Scientist: The target is muconolactone delta-isomerase from Actinoplanes.

Target sequence: MYFHVTAALADPASMRTVDAAGPSWRELQDERVIINAWRRADGQAFYLIVEAGDDGEAQRSMSRLPWVLDGRVTLSMVAVDPI

Starting minibinder: SNVVDKIIKIIKPVDDEQKRYNLSVILVKIAVKNGIEVSDDEIKKLFKELGLDADVKEFLKIVAYYDVDNLSRMSPFYREKARQLYKYLGVPPN

Predicted structure:
């Protein structure tokens, strides 16, 4: 299944501590868990396409990112289908 | 161990499953960093008691990766839970 994931900064001051260059991010990309990703132009969120078996698996996979794990972002996700 | 039972007690009142999972990683990391051995059976107990659907091997991999040295980066909710464990251990936070 595919999920559209919004990872929005819980606090704008956290922007400098949240990035797409860490080893966990690279692993998620290499494993094709993170299929695609965009940083919102104001830097306050990421939009992701994530592949997982279900919503719980998608959430646990995102918790491999340190800044998801310790609450620097809030996640929302919705199942999506390719068109 | 008594530390795993304390971790369960700290986390069990949290009613969001994903928050319980994230806190489990954080608090187990704090314990391991401070020399507490946490067995696979204790992790399974933690999952059962906290209602977590998770894999022990993957959980421990995330514990290994996570750096707990900077509590100031955590959300205040997670930081408060981490401070409760540090208080129980008698060890100052990083």
């Amino acid at each position: 299944m595919y999920f559209h994931v919004t990872a929005a900064l819980a606090d704008p001051a956290s922007m400098r501590t949240v990035d797409a260059a860490g080893p966990s991010w690279r692993e998620l990309q290499d494993e094709r868990v993170i299929i695609n990703a965009w940083r919102r132009a104001d830097g306050q969120a990421f939009y992701l396409i994530v592949e997982a078996g279900d919503d719980g698996e998608a959430q646990r996979s995102m918790s491999r990112l340190p800044w998801v794990l310790d609450g620097r972002v809030t996640l929302s996700m919705v199942a999506v289908d390719p068109i | 161990s008594n530390v795993v039972d304390k971790i369960i007690k700290i986390i069990k009142p949290v009613d969001d499953e994903q928050k319980r999972y994230n806190l489990s990683v954080i608090l187990v990391k704090i314990a391991v960093k401070n020399g507490i051995e946490v067995s696979d059976d204790e992790i399974k107990k933690l999952f059962k008691e906290l209602g977590l659907d998770a894999d022990v091997k993957e959980f421990l991999k995330i514990v290994a990766y996570y750096d707990v040295d900077n509590l100031s980066r955590m959300s205040p909710f997670y930081r408060e839970k981490a401070r409760q464990l540090y208080k129980y251990l008698g060890v100052p936070p990083n």

The structures and binding effects here are model predictions, and experiments might show otherwise.

The first trial is E58D/Y78W. Binder E58 forms a salt bridge with target R64, and binder Y78 rests against target L69, D70 and G71. What happens?

Colleague: It ranks lower, so the starting design remains the template, the best design so far. W78 hydrogen-bonds to the backbone of target L69, but binder N22 loses its bond there. D58 drops the salt bridge, probably because aspartate is shorter. Either mutation could be responsible.

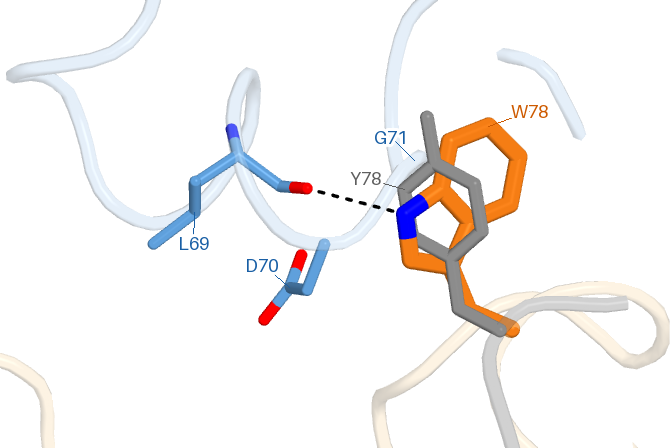
Y78W beside target L69, D70 and G71, with the old side chain gray, the new one orange and target residues blue. Only one of the repeated predictions is pictured each time, with dashes for its possible hydrogen bonds; the text follows the consensus of the predictions, so the two can differ.

Scientist: What about N22D/M74L? N22 hydrogen-bonds to the target's S63 and L69 backbone, while M74 touches target D70.

Colleague: It is predicted to bind far more weakly, with no reliable bound arrangement. Aspartate cannot donate hydrogen bonds as asparagine's amide does, which may matter, though M74L could contribute.

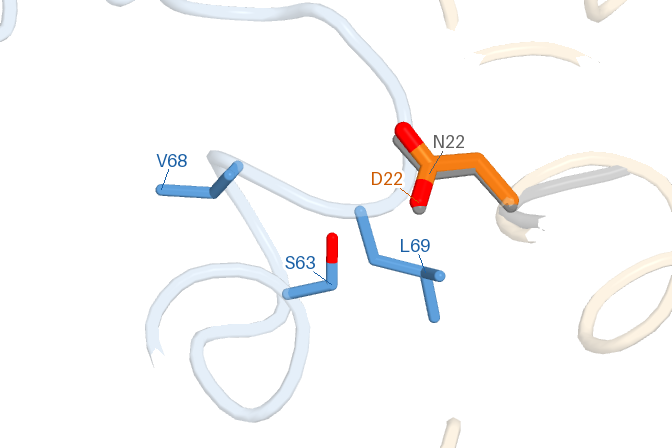
N22D overlaid on the template's pose, near target S63, V68 and L69.

Scientist: N22G/Y66F changes that asparagine along with Y66, which lies against target P66, L69 and D70 and hydrogen-bonds to D70.

Colleague: The predicted effect is strongly negative, and the binder's placement becomes uncertain. Both mutations remove hydrogen-bonding groups, and glycine may also loosen the binder's second helix.

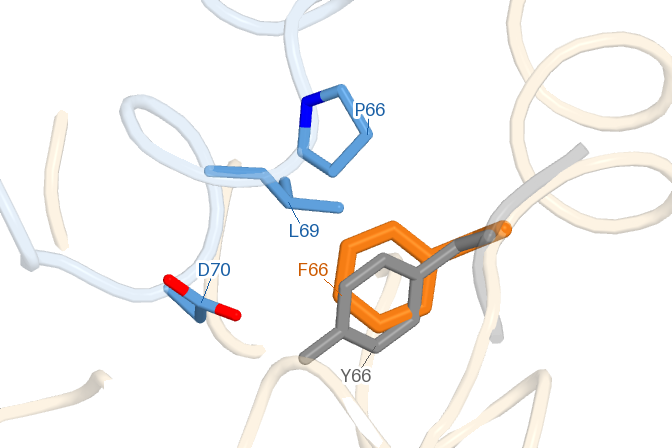
Y66F overlaid on the template's pose, near target P66, L69 and D70.

Scientist: And K61W/S75R? K61 sits near the like charge of target R64. Loop residue S75 touches target G71 and shares a backbone-to-backbone hydrogen bond with target D70.

Colleague: That ranks far lower, without a dependable pose. Arginine could in principle keep a backbone bond, so the trouble may be bulk at either site.

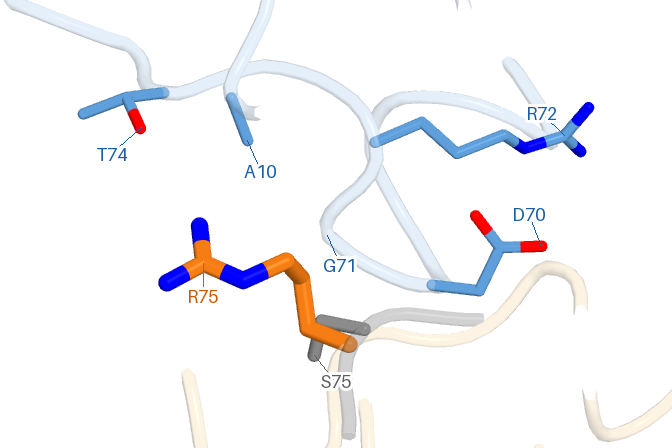
S75R near target D70, G71 and R72.

Scientist: Y66T/S75T alters two binder residues that hydrogen-bond to target D70. How does it fare?

Colleague: It is a much poorer predicted binder, and its contacts cannot be trusted. Threonine probably cannot match the tyrosine's reach, and its branching might crowd position 75.

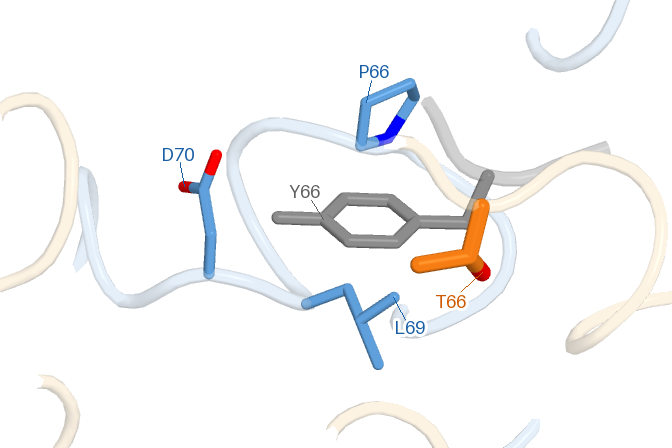
Y66T near target P66, L69 and D70.

Scientist: Next is N22F/A54Y. N22 bonds to target S63 and L69, while A54 only grazes target R60.

Colleague: The pair is expected to reduce affinity greatly, and no convincing complex emerges. Phenylalanine lacks the amide's hydrogen bonds, and either new ring may be too large.

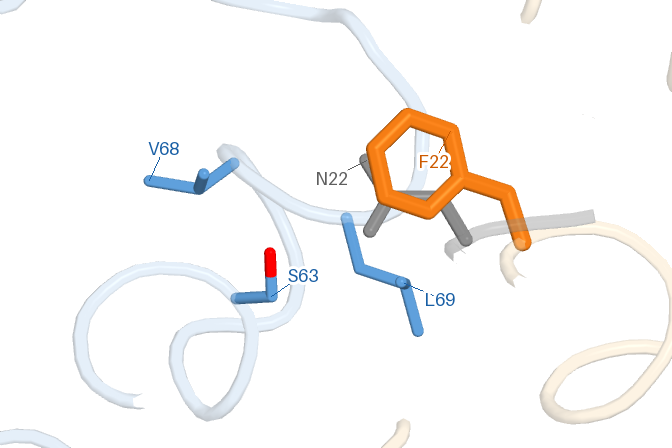
N22F near target S63, V68 and L69.

Scientist: What of I62M/R73K? I62, in the fourth helix, leans on target R64, and R73 lies against target R72 despite their like charges.

Colleague: Predicted binding is about the same. M62 also reaches target L69, and binder Q18 gains a hydrogen bond to target R60, but K73 keeps the charge pairing. Extra contacts need not improve a design, and neither mutation is kept.

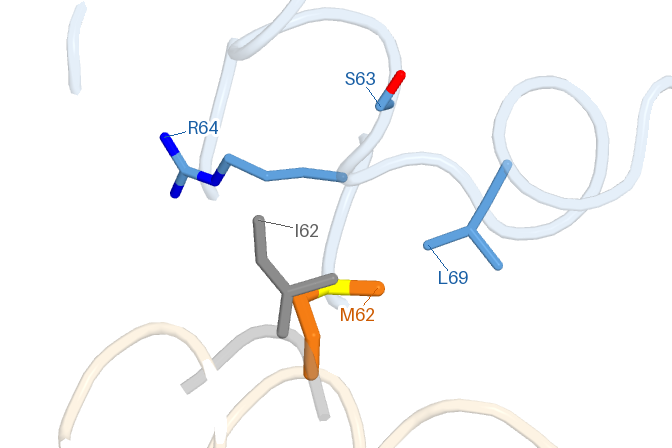
I62M near target S63, R64 and L69.

Scientist: Then D53E/Y78D? The backbone of D53 hydrogen-bonds to target R60, and Y78 covers target L69, D70 and G71.

Colleague: It ranks far lower, with no clear docking position. A plausible cause is the new negative charge near target D70, although D53E is not ruled out.

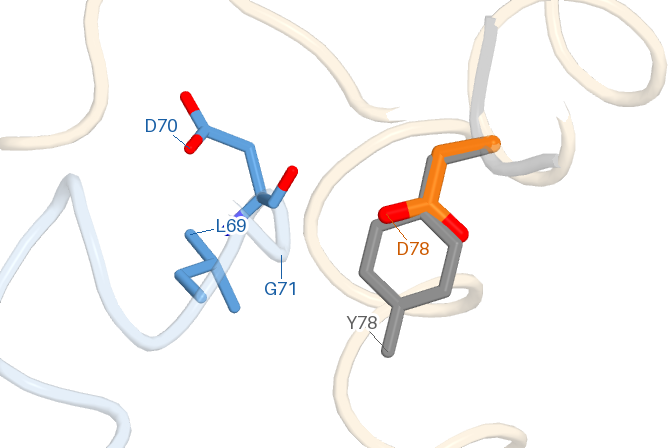
Y78D near target L69, D70 and G71.

Scientist: N22I/V25H changes neighbors on the second helix that both touch target L69.

Colleague: Much weaker binding is predicted, and the pose is unresolved. Isoleucine gives up the amide's bonds, while the larger, more polar histidine may fit poorly against leucine.

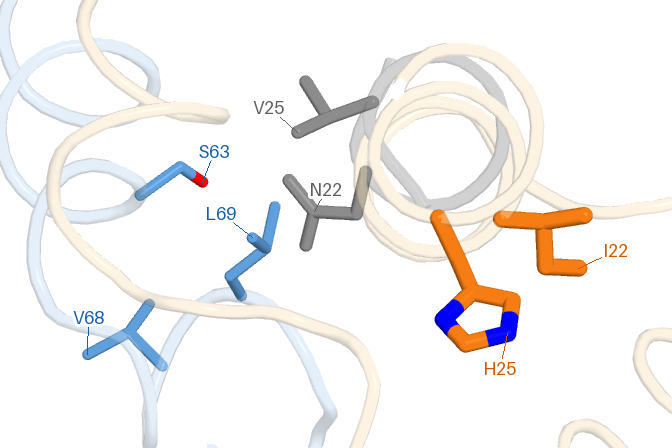
N22I/V25H overlaid on the template's pose, near target S63, V68 and L69.

Scientist: How about I26Y/E58Y? I26 touches target D70, and E58 pairs with target R64.

Colleague: The predicted effect is large and negative, leaving no trustworthy interface. Tyrosine cannot form that salt bridge, and it may overfill the space at position 26.

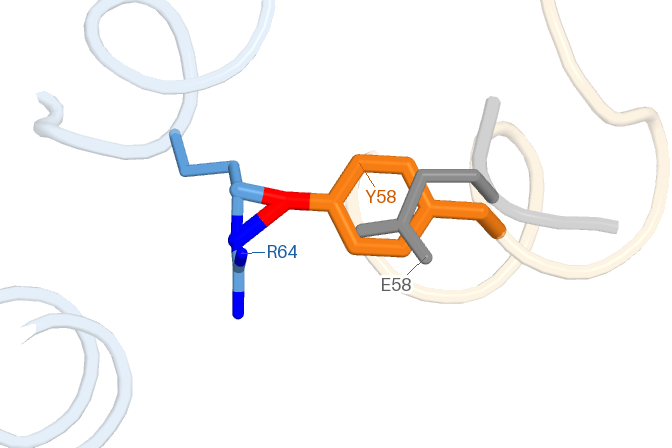
E58Y near target R64.

Scientist: Still on the starting design, what does Q18L/V63A do? Q18 touches target Q59 and hydrogen-bonds to target S63. Binder V63 has no consistent target contact.

Colleague: It is predicted to bind more tightly and becomes the template. L18 keeps the Q59 contact without the hydrogen bond, and binder I26 and I62 now reach target L69. Better nonpolar packing may outweigh the lost bond, but the mutations' shares cannot be separated.

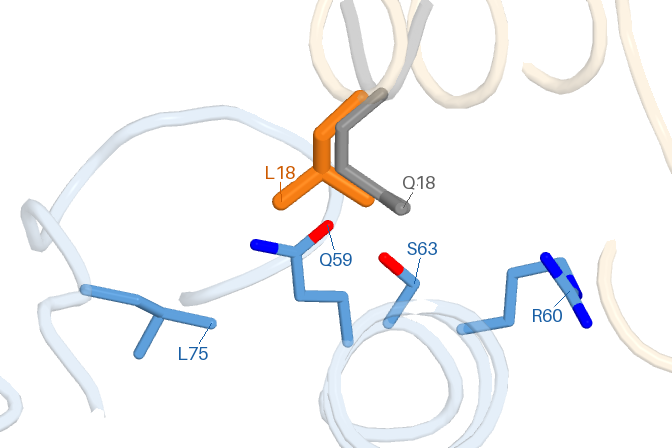
Q18L near target Q59, R60, S63 and L75.

Scientist: From there, L18P/Y78E? L18 meets target Q59, and Y78 now rests on target D70 and G71.

Colleague: This is a far poorer predicted binder that cannot be placed reliably. Proline may disrupt the second helix, and glutamate may repel target D70.

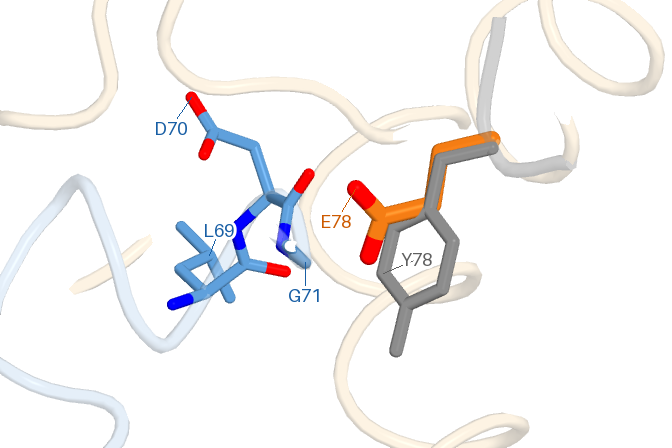
Y78E overlaid on the template's pose, near target L69, D70 and G71.

Scientist: And A54G/Y65D? A54 brushes target R60, while Y65 lies against target E27 and hydrogen-bonds to it.

Colleague: Together they are expected to enhance affinity, and both join the template. G54 still only brushes R60, D65 sits near the like charge of E27, and binder D53 loses its bond to R60, none of which explains the gain. The benefit may be indirect: binder N22 gains a bond to the backbone of target V68, and binder I62 now touches target S63.

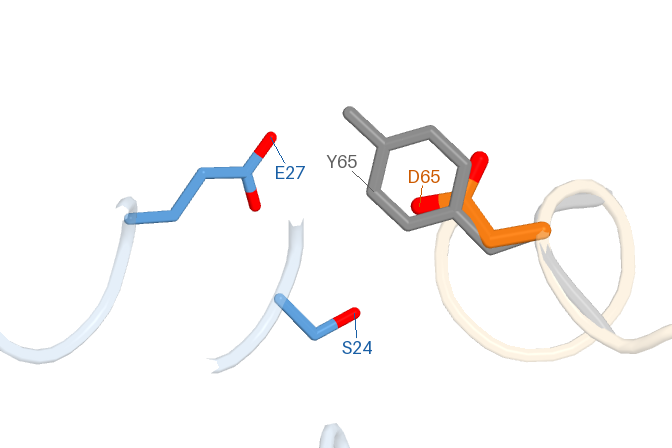
Y65D near target S24 and E27.

Scientist: What about V25A/D53L? V25 sits against target L69, and D53 now hardly reaches target R60.

Colleague: It ranks far below the template, with an uncertain pose. Alanine may leave a gap beside L69, or leucine may unsettle the binder's loop.

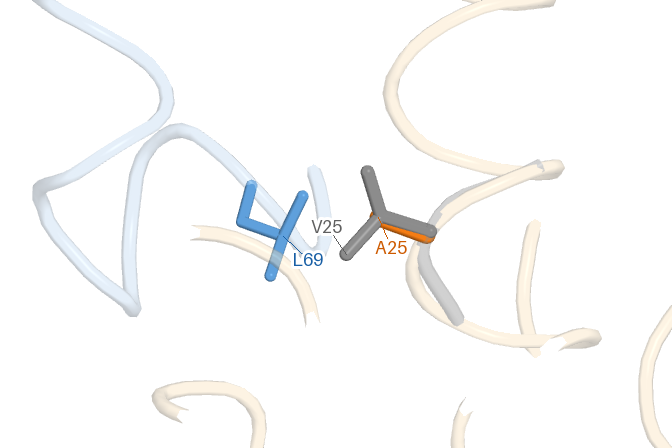
V25A overlaid on the template's pose, near target L69.

Scientist: D16S/I43V changes a loop and the third helix, at sites without steady target contact.

Colleague: The ranking hardly moves, so the template stays. Neither new residue engages the target, which probably explains it, although binder I62 leaves target S63 and binder D65 is no longer near target E27.

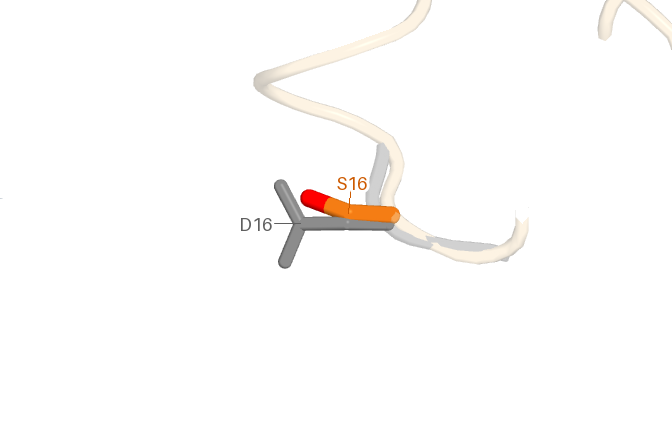
D16S, with no target residue close enough to draw.

Scientist: And S24A/P92K? Binder S24, in the second helix, and P92, in a loop, also lack consistent target contacts.

Colleague: Predicted affinity is essentially unchanged, and neither is kept. Both new side chains stay out of the interface, presumably why they matter little.

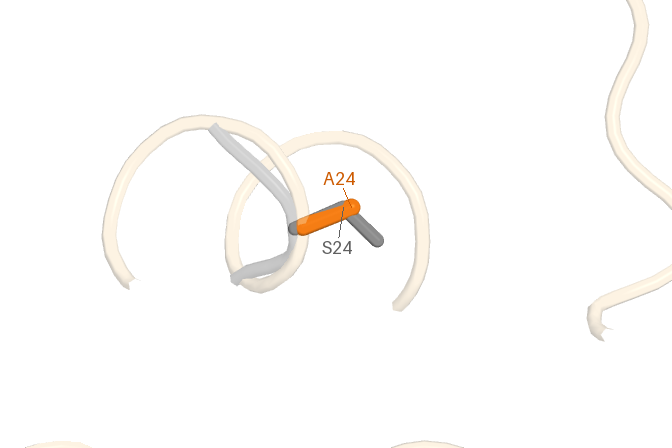
S24A, with no target residue near enough to show.

Scientist: How does N2A/Y78T do? N2 has no steady partner on the target, while Y78 covers target D70 and G71.

Colleague: It ranks about level, leaving the template as it is. T78 touches D70 and hydrogen-bonds to its backbone, suggesting that a small neutral residue can stand in for the ring.

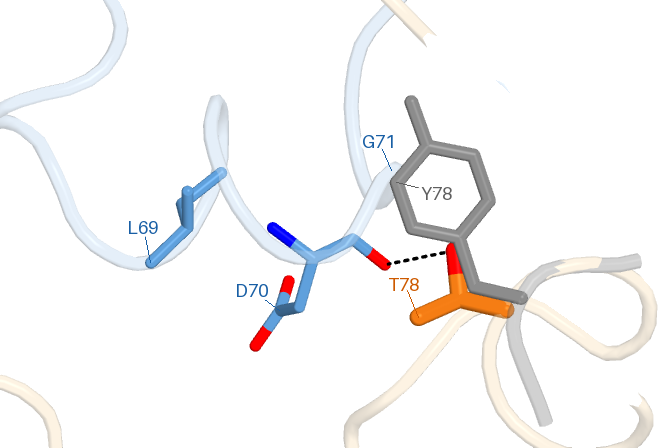
Y78T near target L69, D70 and G71.

Scientist: I43V/Y78T pairs that same tyrosine replacement with another site outside the interface.

Colleague: Again predicted binding barely changes, and the template stands. T78 touches target D70 without the hydrogen bond, and binder N22 loses its bond to target V68. Tolerance of threonine therefore seems not to depend on its bonding to D70.

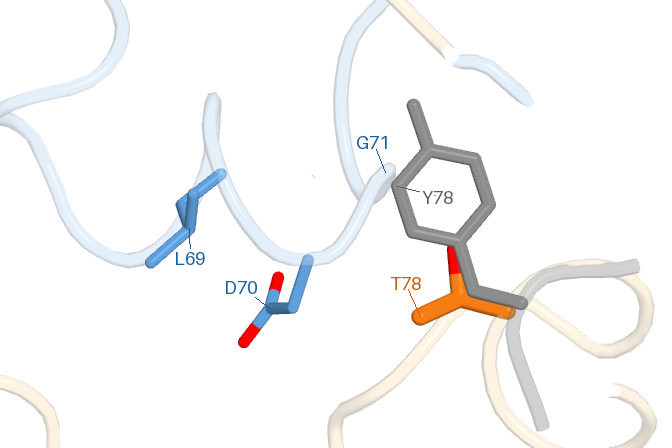
Y78T beside target L69, D70 and G71.

Scientist: What about Y21Q/D53E? Y21 lies across target R60 and S63, and D53 grazes that arginine.

Colleague: It is predicted to bind more weakly. Q21 scarcely meets R60, E53 has no steady contact, and binder N22 trades its bonds to target S63 and V68 for one to the L69 backbone. Binder E58 regains its salt bridge with target R64, yet that does not make up the difference. The ring may help seat the helix, though its effect is not isolated.

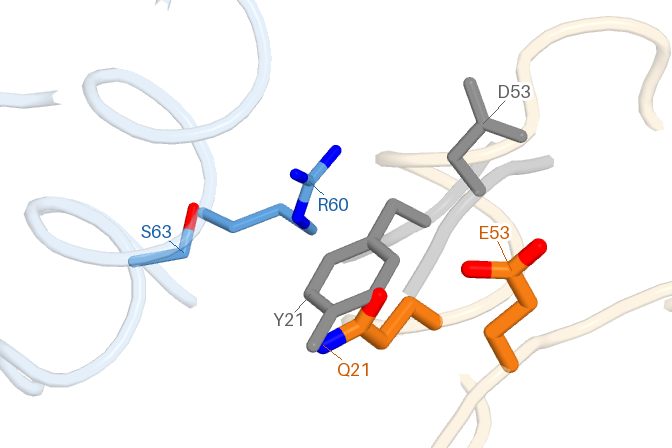
Y21Q/D53E near target R60 and S63.

Scientist: Which design is best overall?

Colleague: The one carrying Q18L/A54G/V63A/Y65D. It ranks far higher than the start and has a confidently predicted interface.

Final sequence: SNVVDKIIKIIKPVDDELKRYNLSVILVKIAVKNGIEVSDDEIKKLFKELGLDGDVKEFLKIAADYDVDNLSRMSPFYREKARQLYKYLGVPPN

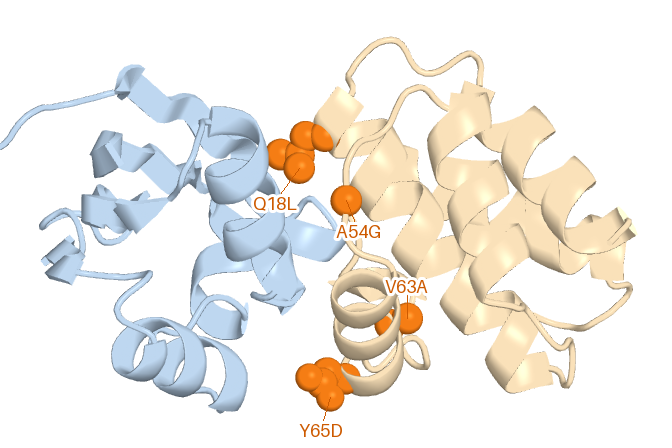
The final complex, with the target pale blue, the binder pale orange and side chains that differ from the start as orange spheres.

Scientist: So what does this target want from a binder?

Colleague: The predictions favor nonpolar packing around target L69, bordered by hydrogen bonds. Binder V25, I26, I62 and Y66 surround that leucine. Binder N22 offers a compact amide to target S63 and the V68 backbone, while the binder's Y66 and S75 backbone bond to target D70. Nearby, the favored design sets leucine 18 against target Q59 and tyrosine 21 across target R60 and S63.

Methionine is tolerated at binder position 62, lysine at 73 and threonine at 78. G54, A63 and D65 belong to the best design, but their own contacts do not explain why.

Because every mutation comes paired with another, the cautions are inferences. The predictions argue against replacing binder N22 or Y66, shrinking Y21 or V25, adding bulk at 25, 26 or 75, putting proline at 18, or placing an acidic side chain at 78 beside target D70.